User: The target is a phage protein with this sequence: MAKVVRVDELKTGDEILIKLRADAAARNKAIVLSVECWRDEITLELTCPAGDYWEDWRGKYRAYDKVVLLKRD

The starting minibinder is: NLVDRRDAELGVSIIFYEAKQEGFKVDPSLFDIVADVYLSRALRLGIEADSDEFYDVLEQVGEELKEVLKKLQQ

The two are predicted to dock like this:
Amino acid sequence: MAKVVRVDELKTGDEILIKLRADAAARNKAIVLSVECWRDEITLELTCPAGDYWEDWRGKYRAYDKVVLLKRD
Amino acid sequence: NLVDRRDAELGVSIIFYEAKQEGFKVDPSLFDIVADVYLSRALRLGIEADSDEFYDVLEQVGEELKEVLKKLQQ
């Protein structure tokens, strides 16, 4: 069951829906590659489907920002 | 905290994702409409963003959306 979580709750391998940019119109499906924490700033490295291949993305978020967690093993 | 627009948009992202997984074609232009429906209902009911009621109402709105889509895609 998908649920809303805080960015600081994310773990490597999580499948999520997230805005890649603050001004994005829609959330993208992504897989979390890494989570780096510095105070209340979270740097996420993500891989996102792009047609028939994957593209890596990096973004910075506040620890309290919210995302959708789709799947966690 | 009570549901705000940001919370509603997170919820509607779940609704859209799950509908697509079930095979529905979901027009992106419906996003703001469904978010408005969710937010209005949640505020009327006094739903907190971190509550079980958040997901109960989300499920209700998701089923309503799917029923509308079934009629449009017949």

Expert: All structures and binding outcomes here are computed predictions, with no measurements behind them.

User: What is the expected affinity change with V3A and A42L in the binder?

Expert: A predicted increase, so this design becomes the current lead. Neither loop position 3 nor position 42 in helix 2 holds a target contact before or after, and binder Phe54 loses touch with target Val4. The contacts don't explain the gain.

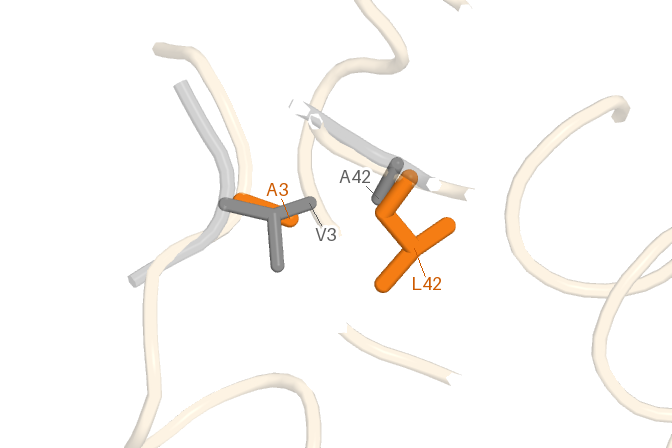
V3A and A42L, with old side chains gray and new ones orange; target residues, blue in close-ups, are too distant to appear here. In every panel, a dashed line is a polar contact in that particular model; the discussion ignores those that don't recur across predictions.

User: Does R6E compromise recognition of the target?

Expert: No, predicted recognition improves, and the edit is kept. Binder Arg6 in helix 1 has no lasting partner, whereas Glu6 forms a salt bridge with target Arg27. Reversing the charge probably turns repulsion into attraction.

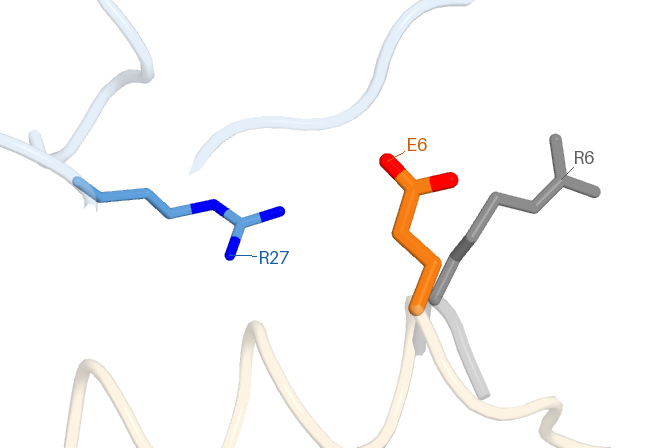
R6E with target Arg27.

User: Is binding diminished with D7S and E18M?

Expert: Yes, predicted binding is greatly diminished, so neither edit stays. In helix 1, binder Asp7 forms a salt bridge with target Lys66 that neutral serine cannot replace. Binder Glu6 also loses its bridge to target Arg27, while position 18 only grazes target Ala2 either way. The lost charge pairs are the likely cause, though neither edit is tested alone.

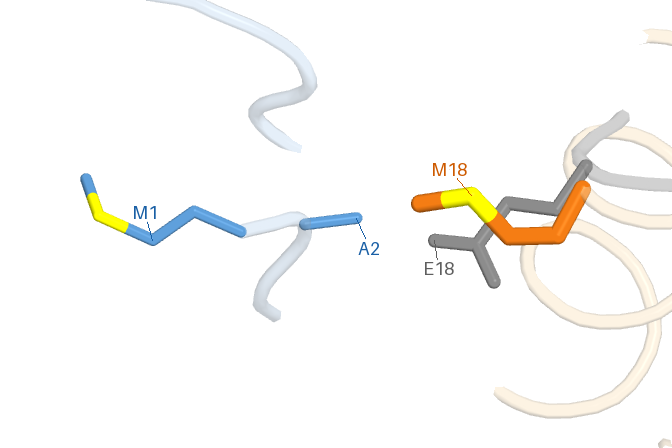
E18M with target Met1 and Ala2.

User: With K20R and D27T, would the complex be more or less stable?

Expert: Less stable in the prediction, so the current lead stands. Binder positions 20, in helix 1, and 27, in a loop, have no consistent target partner in either design, leaving the decline unexplained.

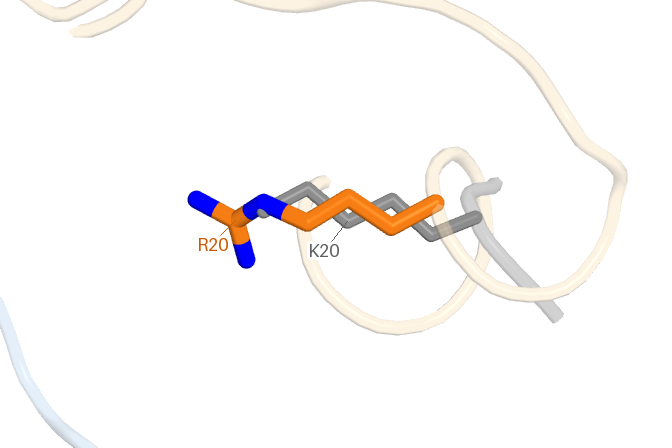
K20R, with no target residue near enough to draw.

User: Judge the L10K design: does binding drop?

Expert: Yes, predicted binding drops sharply, and the edit is discarded. Binder Leu10 in helix 1 nestles among target Val4, Arg27, Lys66, Val67 and Val68. With lysine, the binder cannot be placed reliably. A positive charge probably suits neither the nonpolar valines nor their basic neighbors.

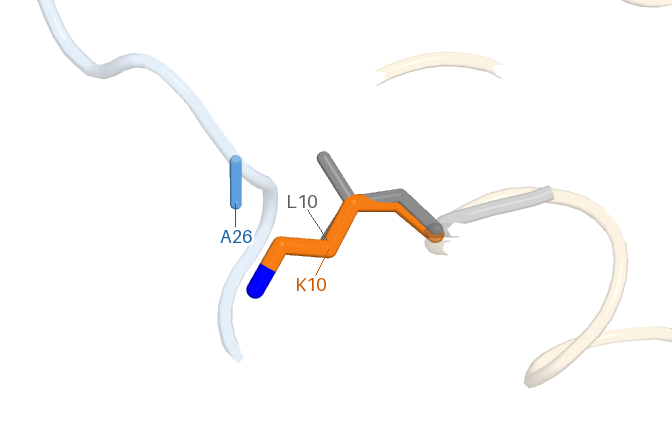
L10K with target Ala26, the old binder overlaid on the new pose.

User: Would A49W and D50E tighten or loosen the grip?

Expert: They are predicted to tighten it, and both join the current lead. In the binder's loop, Ala49 just brushes target Lys66, whereas Trp49 rests against both Val4 and Lys66. Position 50 holds no contact either way. Binder Ile14 gains contact with target Lys3 and binder Phe54 with target Val4, although binder Glu6 loses its salt bridge. The broad ring plausibly covers more nonpolar surface, but this design doesn't separate the edits.

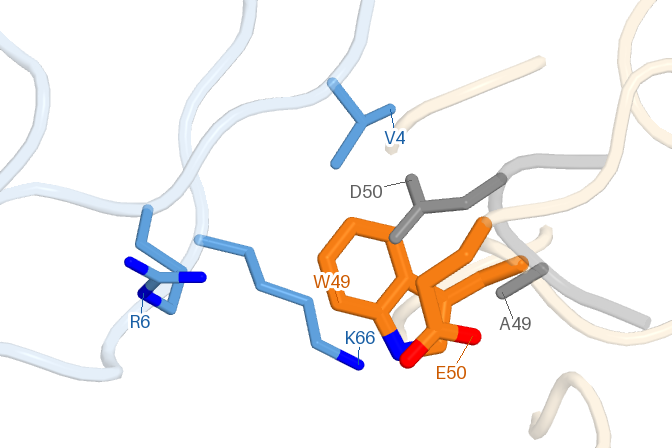
A49W and D50E with target Val4, Arg6 and Lys66.

User: What affinity change is expected from E6G and L10F?

Expert: A large predicted decrease, so both are dropped. Binder Glu6 now only skims target Arg27, while Leu10 fills the valine-rich site. After the edits, no dependable binding arrangement emerges. Phenylalanine may be too bulky, glycine may destabilize helix 1, or both.

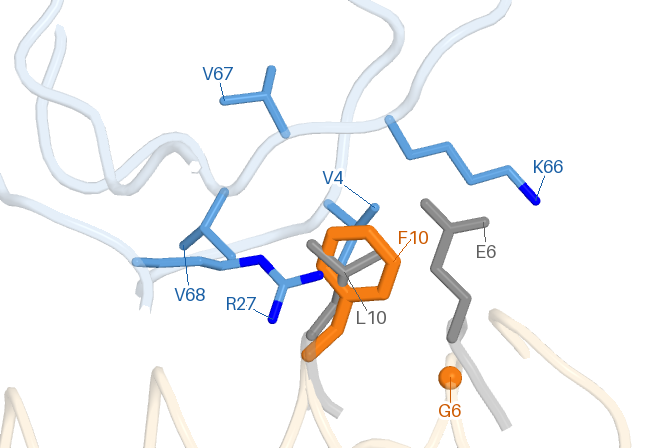
L10F and E6G with target Val4, Arg27, Lys66, Val67 and Val68.

User: Does W49Q compromise recognition?

Expert: Yes, predicted recognition suffers badly, so binder Trp49 stays. Glutamine hydrogen-bonds to target Lys66 but gives up the ring's packing against Val4 and Lys66. Binder Glu50 gains contact with target Val4, while binder Ile14 and Phe54 part from target Lys3 and Val4, respectively. Broad packing seems worth more here than a hydrogen bond.

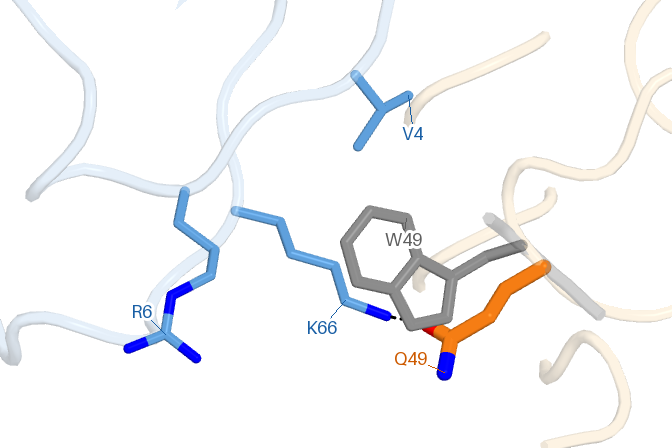
W49Q with target Val4, Arg6 and Lys66.

User: Is binding diminished with E9Q and Y17Q?

Expert: Yes, severely in the prediction, and the current lead is unchanged. In helix 1, binder Tyr17 lies against target Leu17 and Leu70, whereas glutamine only grazes them and Lys29. Binder position 9 keeps a faint contact with target Arg27 and loses one with Lys19. Removing the ring from the leucines probably costs most, though E9Q may contribute.

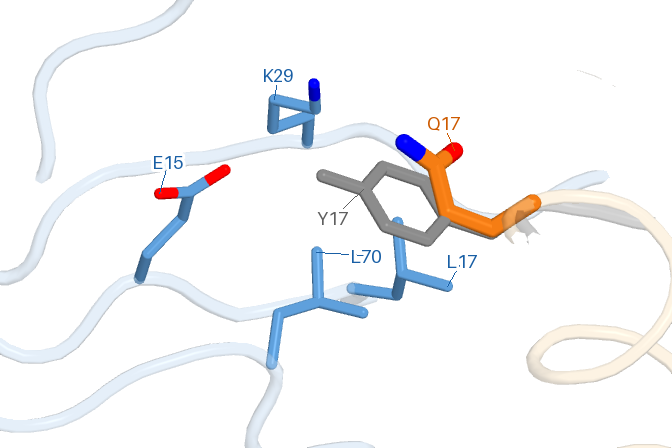
Y17Q with target Glu15, Leu17, Lys29 and Leu70.

User: If E53A went into the binder, would the complex be more or less stable?

Expert: More stable, as modelled, so the edit is carried forward. Neither glutamate nor alanine at this helix 3 position engages the target, so the contacts offer no reason. Alanine's preference for helices might help.

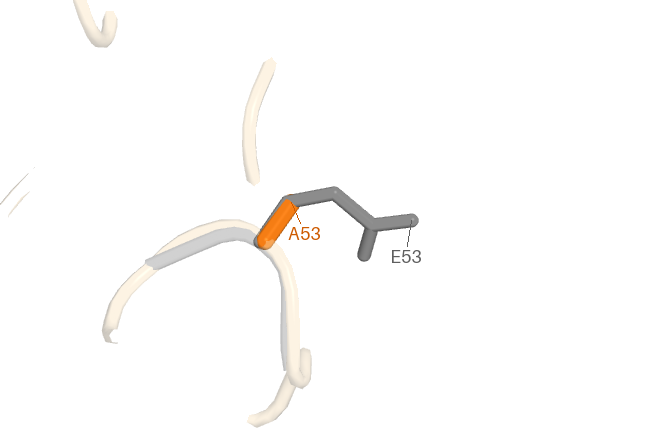
E53A, with no target residue within drawing range.

User: Judge E9R: does binding drop?

Expert: Yes, computed binding drops, and binder Glu9 stays. Glutamate lightly touches target Lys19 and Arg27, while arginine brushes only Arg27. A positive charge beside these basic residues may be unfavorable.

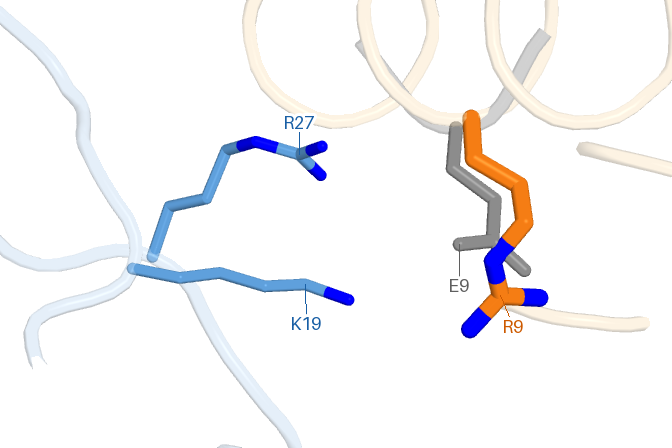
E9R with target Lys19 and Arg27.

User: Would Y55L tighten or loosen the grip?

Expert: It is expected to loosen it considerably and is not kept. Binder Tyr55 in helix 3 leans against target Lys3 and hydrogen-bonds to the backbone of Val4. Leucine does neither and merely skims target Ala2, suggesting that tyrosine's reach and hydrogen bonding matter.

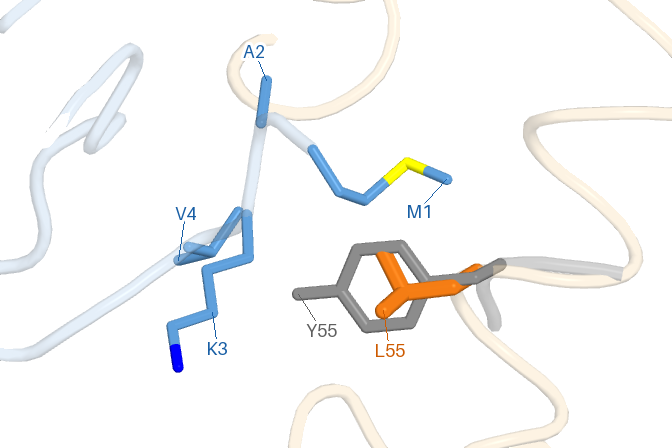
Y55L with target Met1, Ala2, Lys3 and Val4.

User: What is the expected affinity change for L10Y with I14V?

Expert: A steep predicted decrease, so the current lead remains. Binder Leu10 occupies the valine-rich site, and Ile14, a helical turn away, meets target Ala2, Lys3 and Val68. The edited binder's placement is uncertain. Tyrosine may crowd its site while valine underfills the next, but their effects can't be separated.

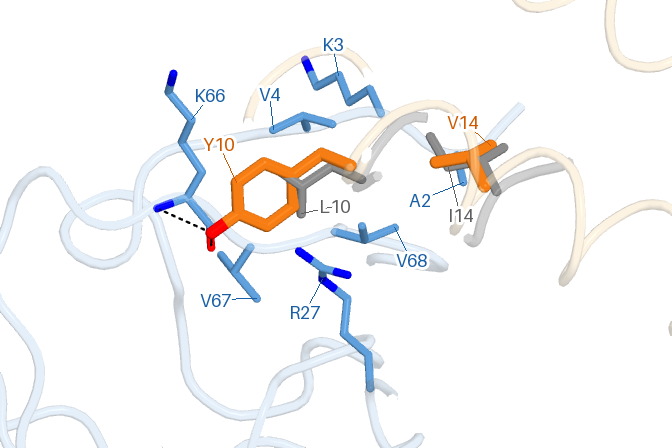
L10Y and I14V with target Ala2, Lys3, Val4, Arg27, Lys66, Val67 and Val68.

User: Do D4T and W49A compromise recognition?

Expert: Yes, modelled recognition is heavily compromised, and neither is kept. Binder loop position 4 has no regular partner either way. Ala49 loses the ring's contacts with target Val4 and Lys66, and binder Phe54 leaves target Val4. Binder Glu50 now meets both target residues, forming a salt bridge to Lys66, but apparently cannot make up for the tryptophan.

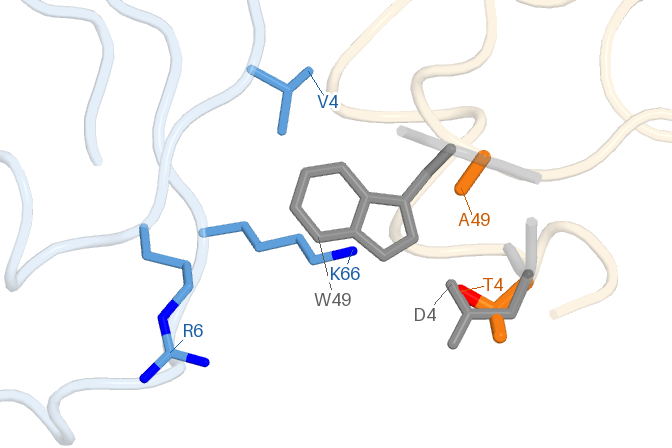
W49A and D4T with target Val4, Arg6 and Lys66.

User: Is binding diminished with Y17M and Y55L?

Expert: Yes, predicted binding is far weaker, so both tyrosines stay. Binder Tyr17 covers target Leu17 and Leu70, and binder Tyr55 holds target Lys3 and Val4. Without them, no trustworthy docking emerges. Y55L is already very costly alone, so methionine's share is unclear.

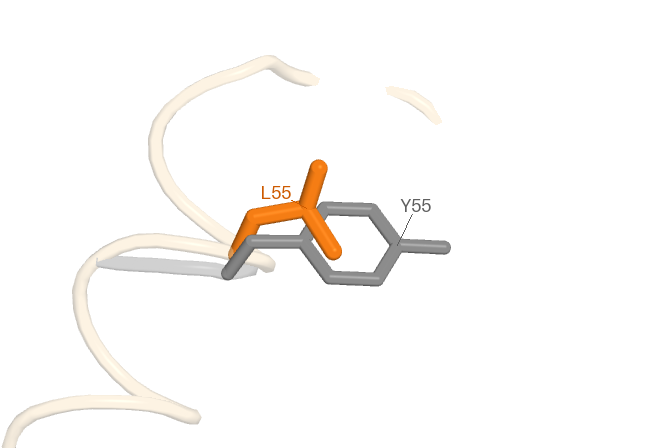
Y55L, with the old binder overlaid on the new pose and no target residue near enough to draw.

User: Would L2P and W49A make the complex more or less stable?

Expert: Much less stable by prediction, so both are set aside. Binder loop position 2 holds no contact before or after. Unlike tryptophan, Ala49 only grazes target Lys66, and binder Phe54 again loses target Val4. Binder Glu50 gains contact with target Val4 and a salt bridge to Lys66. The missing ring is the likely cause, as with W49Q, though proline may contribute.

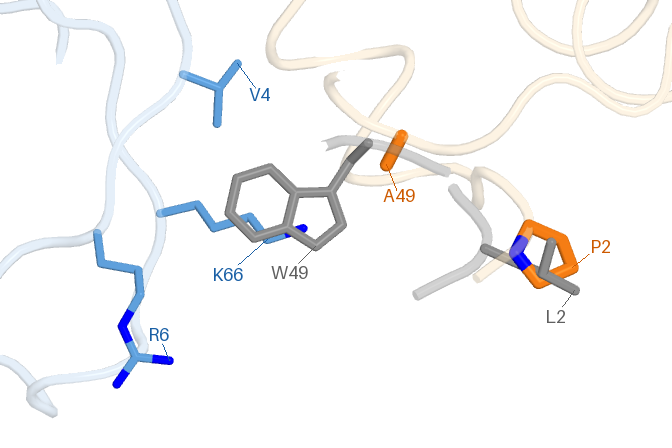
W49A and L2P with target Val4, Arg6 and Lys66.

User: Would L10K and Y17W tighten or loosen the grip?

Expert: They are predicted to loosen it greatly, and neither is adopted. Binder Leu10 and Tyr17 cover the target's valines and leucines, respectively, but the edited binder has no reliable placement. L10K alone has that effect too, so this says little about tryptophan at position 17.

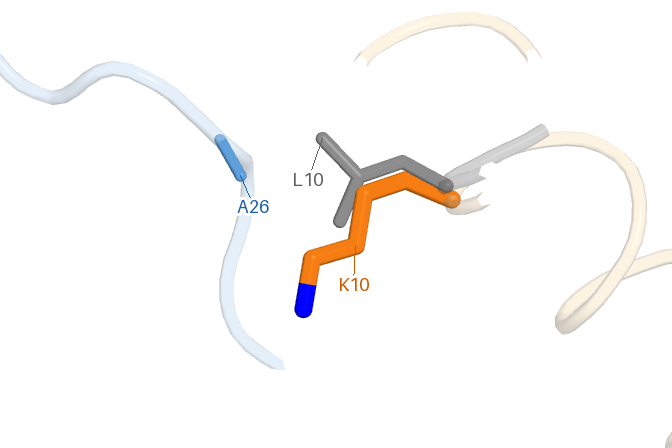
L10K with target Ala26, the old binder superimposed on the new pose.

User: Which design is best overall?

Expert: The one carrying V3A, R6E, A42L, A49W, D50E and E53A. It is predicted to bind far better than the start, with a confidently modelled interface.

Its sequence is: NLADREDAELGVSIIFYEAKQEGFKVDPSLFDIVADVYLSRLLRLGIEWESDAFYDVLEQVGEELKEVLKKLQQ

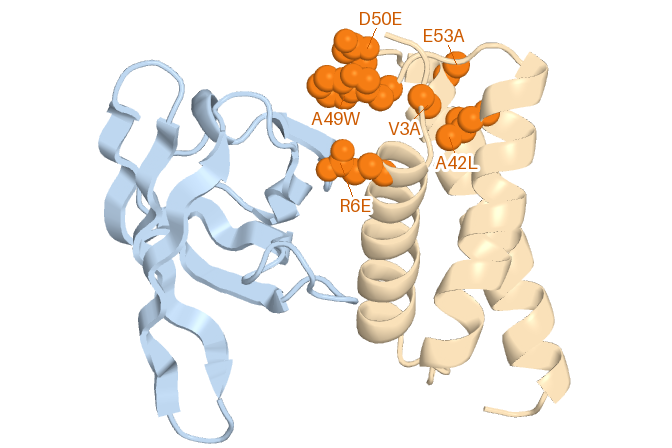
The final complex, with the target pale blue, the binder pale orange and side chains that differ from the start as orange spheres.

User: What does this target want from a binder?

Expert: The predictions favor nonpolar coverage of the target's strands, with acidic residues alongside. On binder helix 1, that means leucine at 10 for the site around target Val4, Val67 and Val68, an aliphatic isoleucine at 14, and tyrosine at 17 over target Leu17 and Leu70. Binder Trp49 and Phe54 bring aromatic rings to target Val4, and binder Tyr55 hydrogen-bonds to its backbone. Binder Asp7 pairs with target Lys66. Glutamate is favored over arginine at binder positions 6 and 9, although neither forms a salt bridge in the final design.

The predictions disfavor lysine at binder position 10, leucine at 55 and smaller replacements for Trp49, even when new polar contacts form. Aromatic rings at 10 and the loss of binder Asp7 or Tyr17 also look risky, though that evidence comes only from paired edits.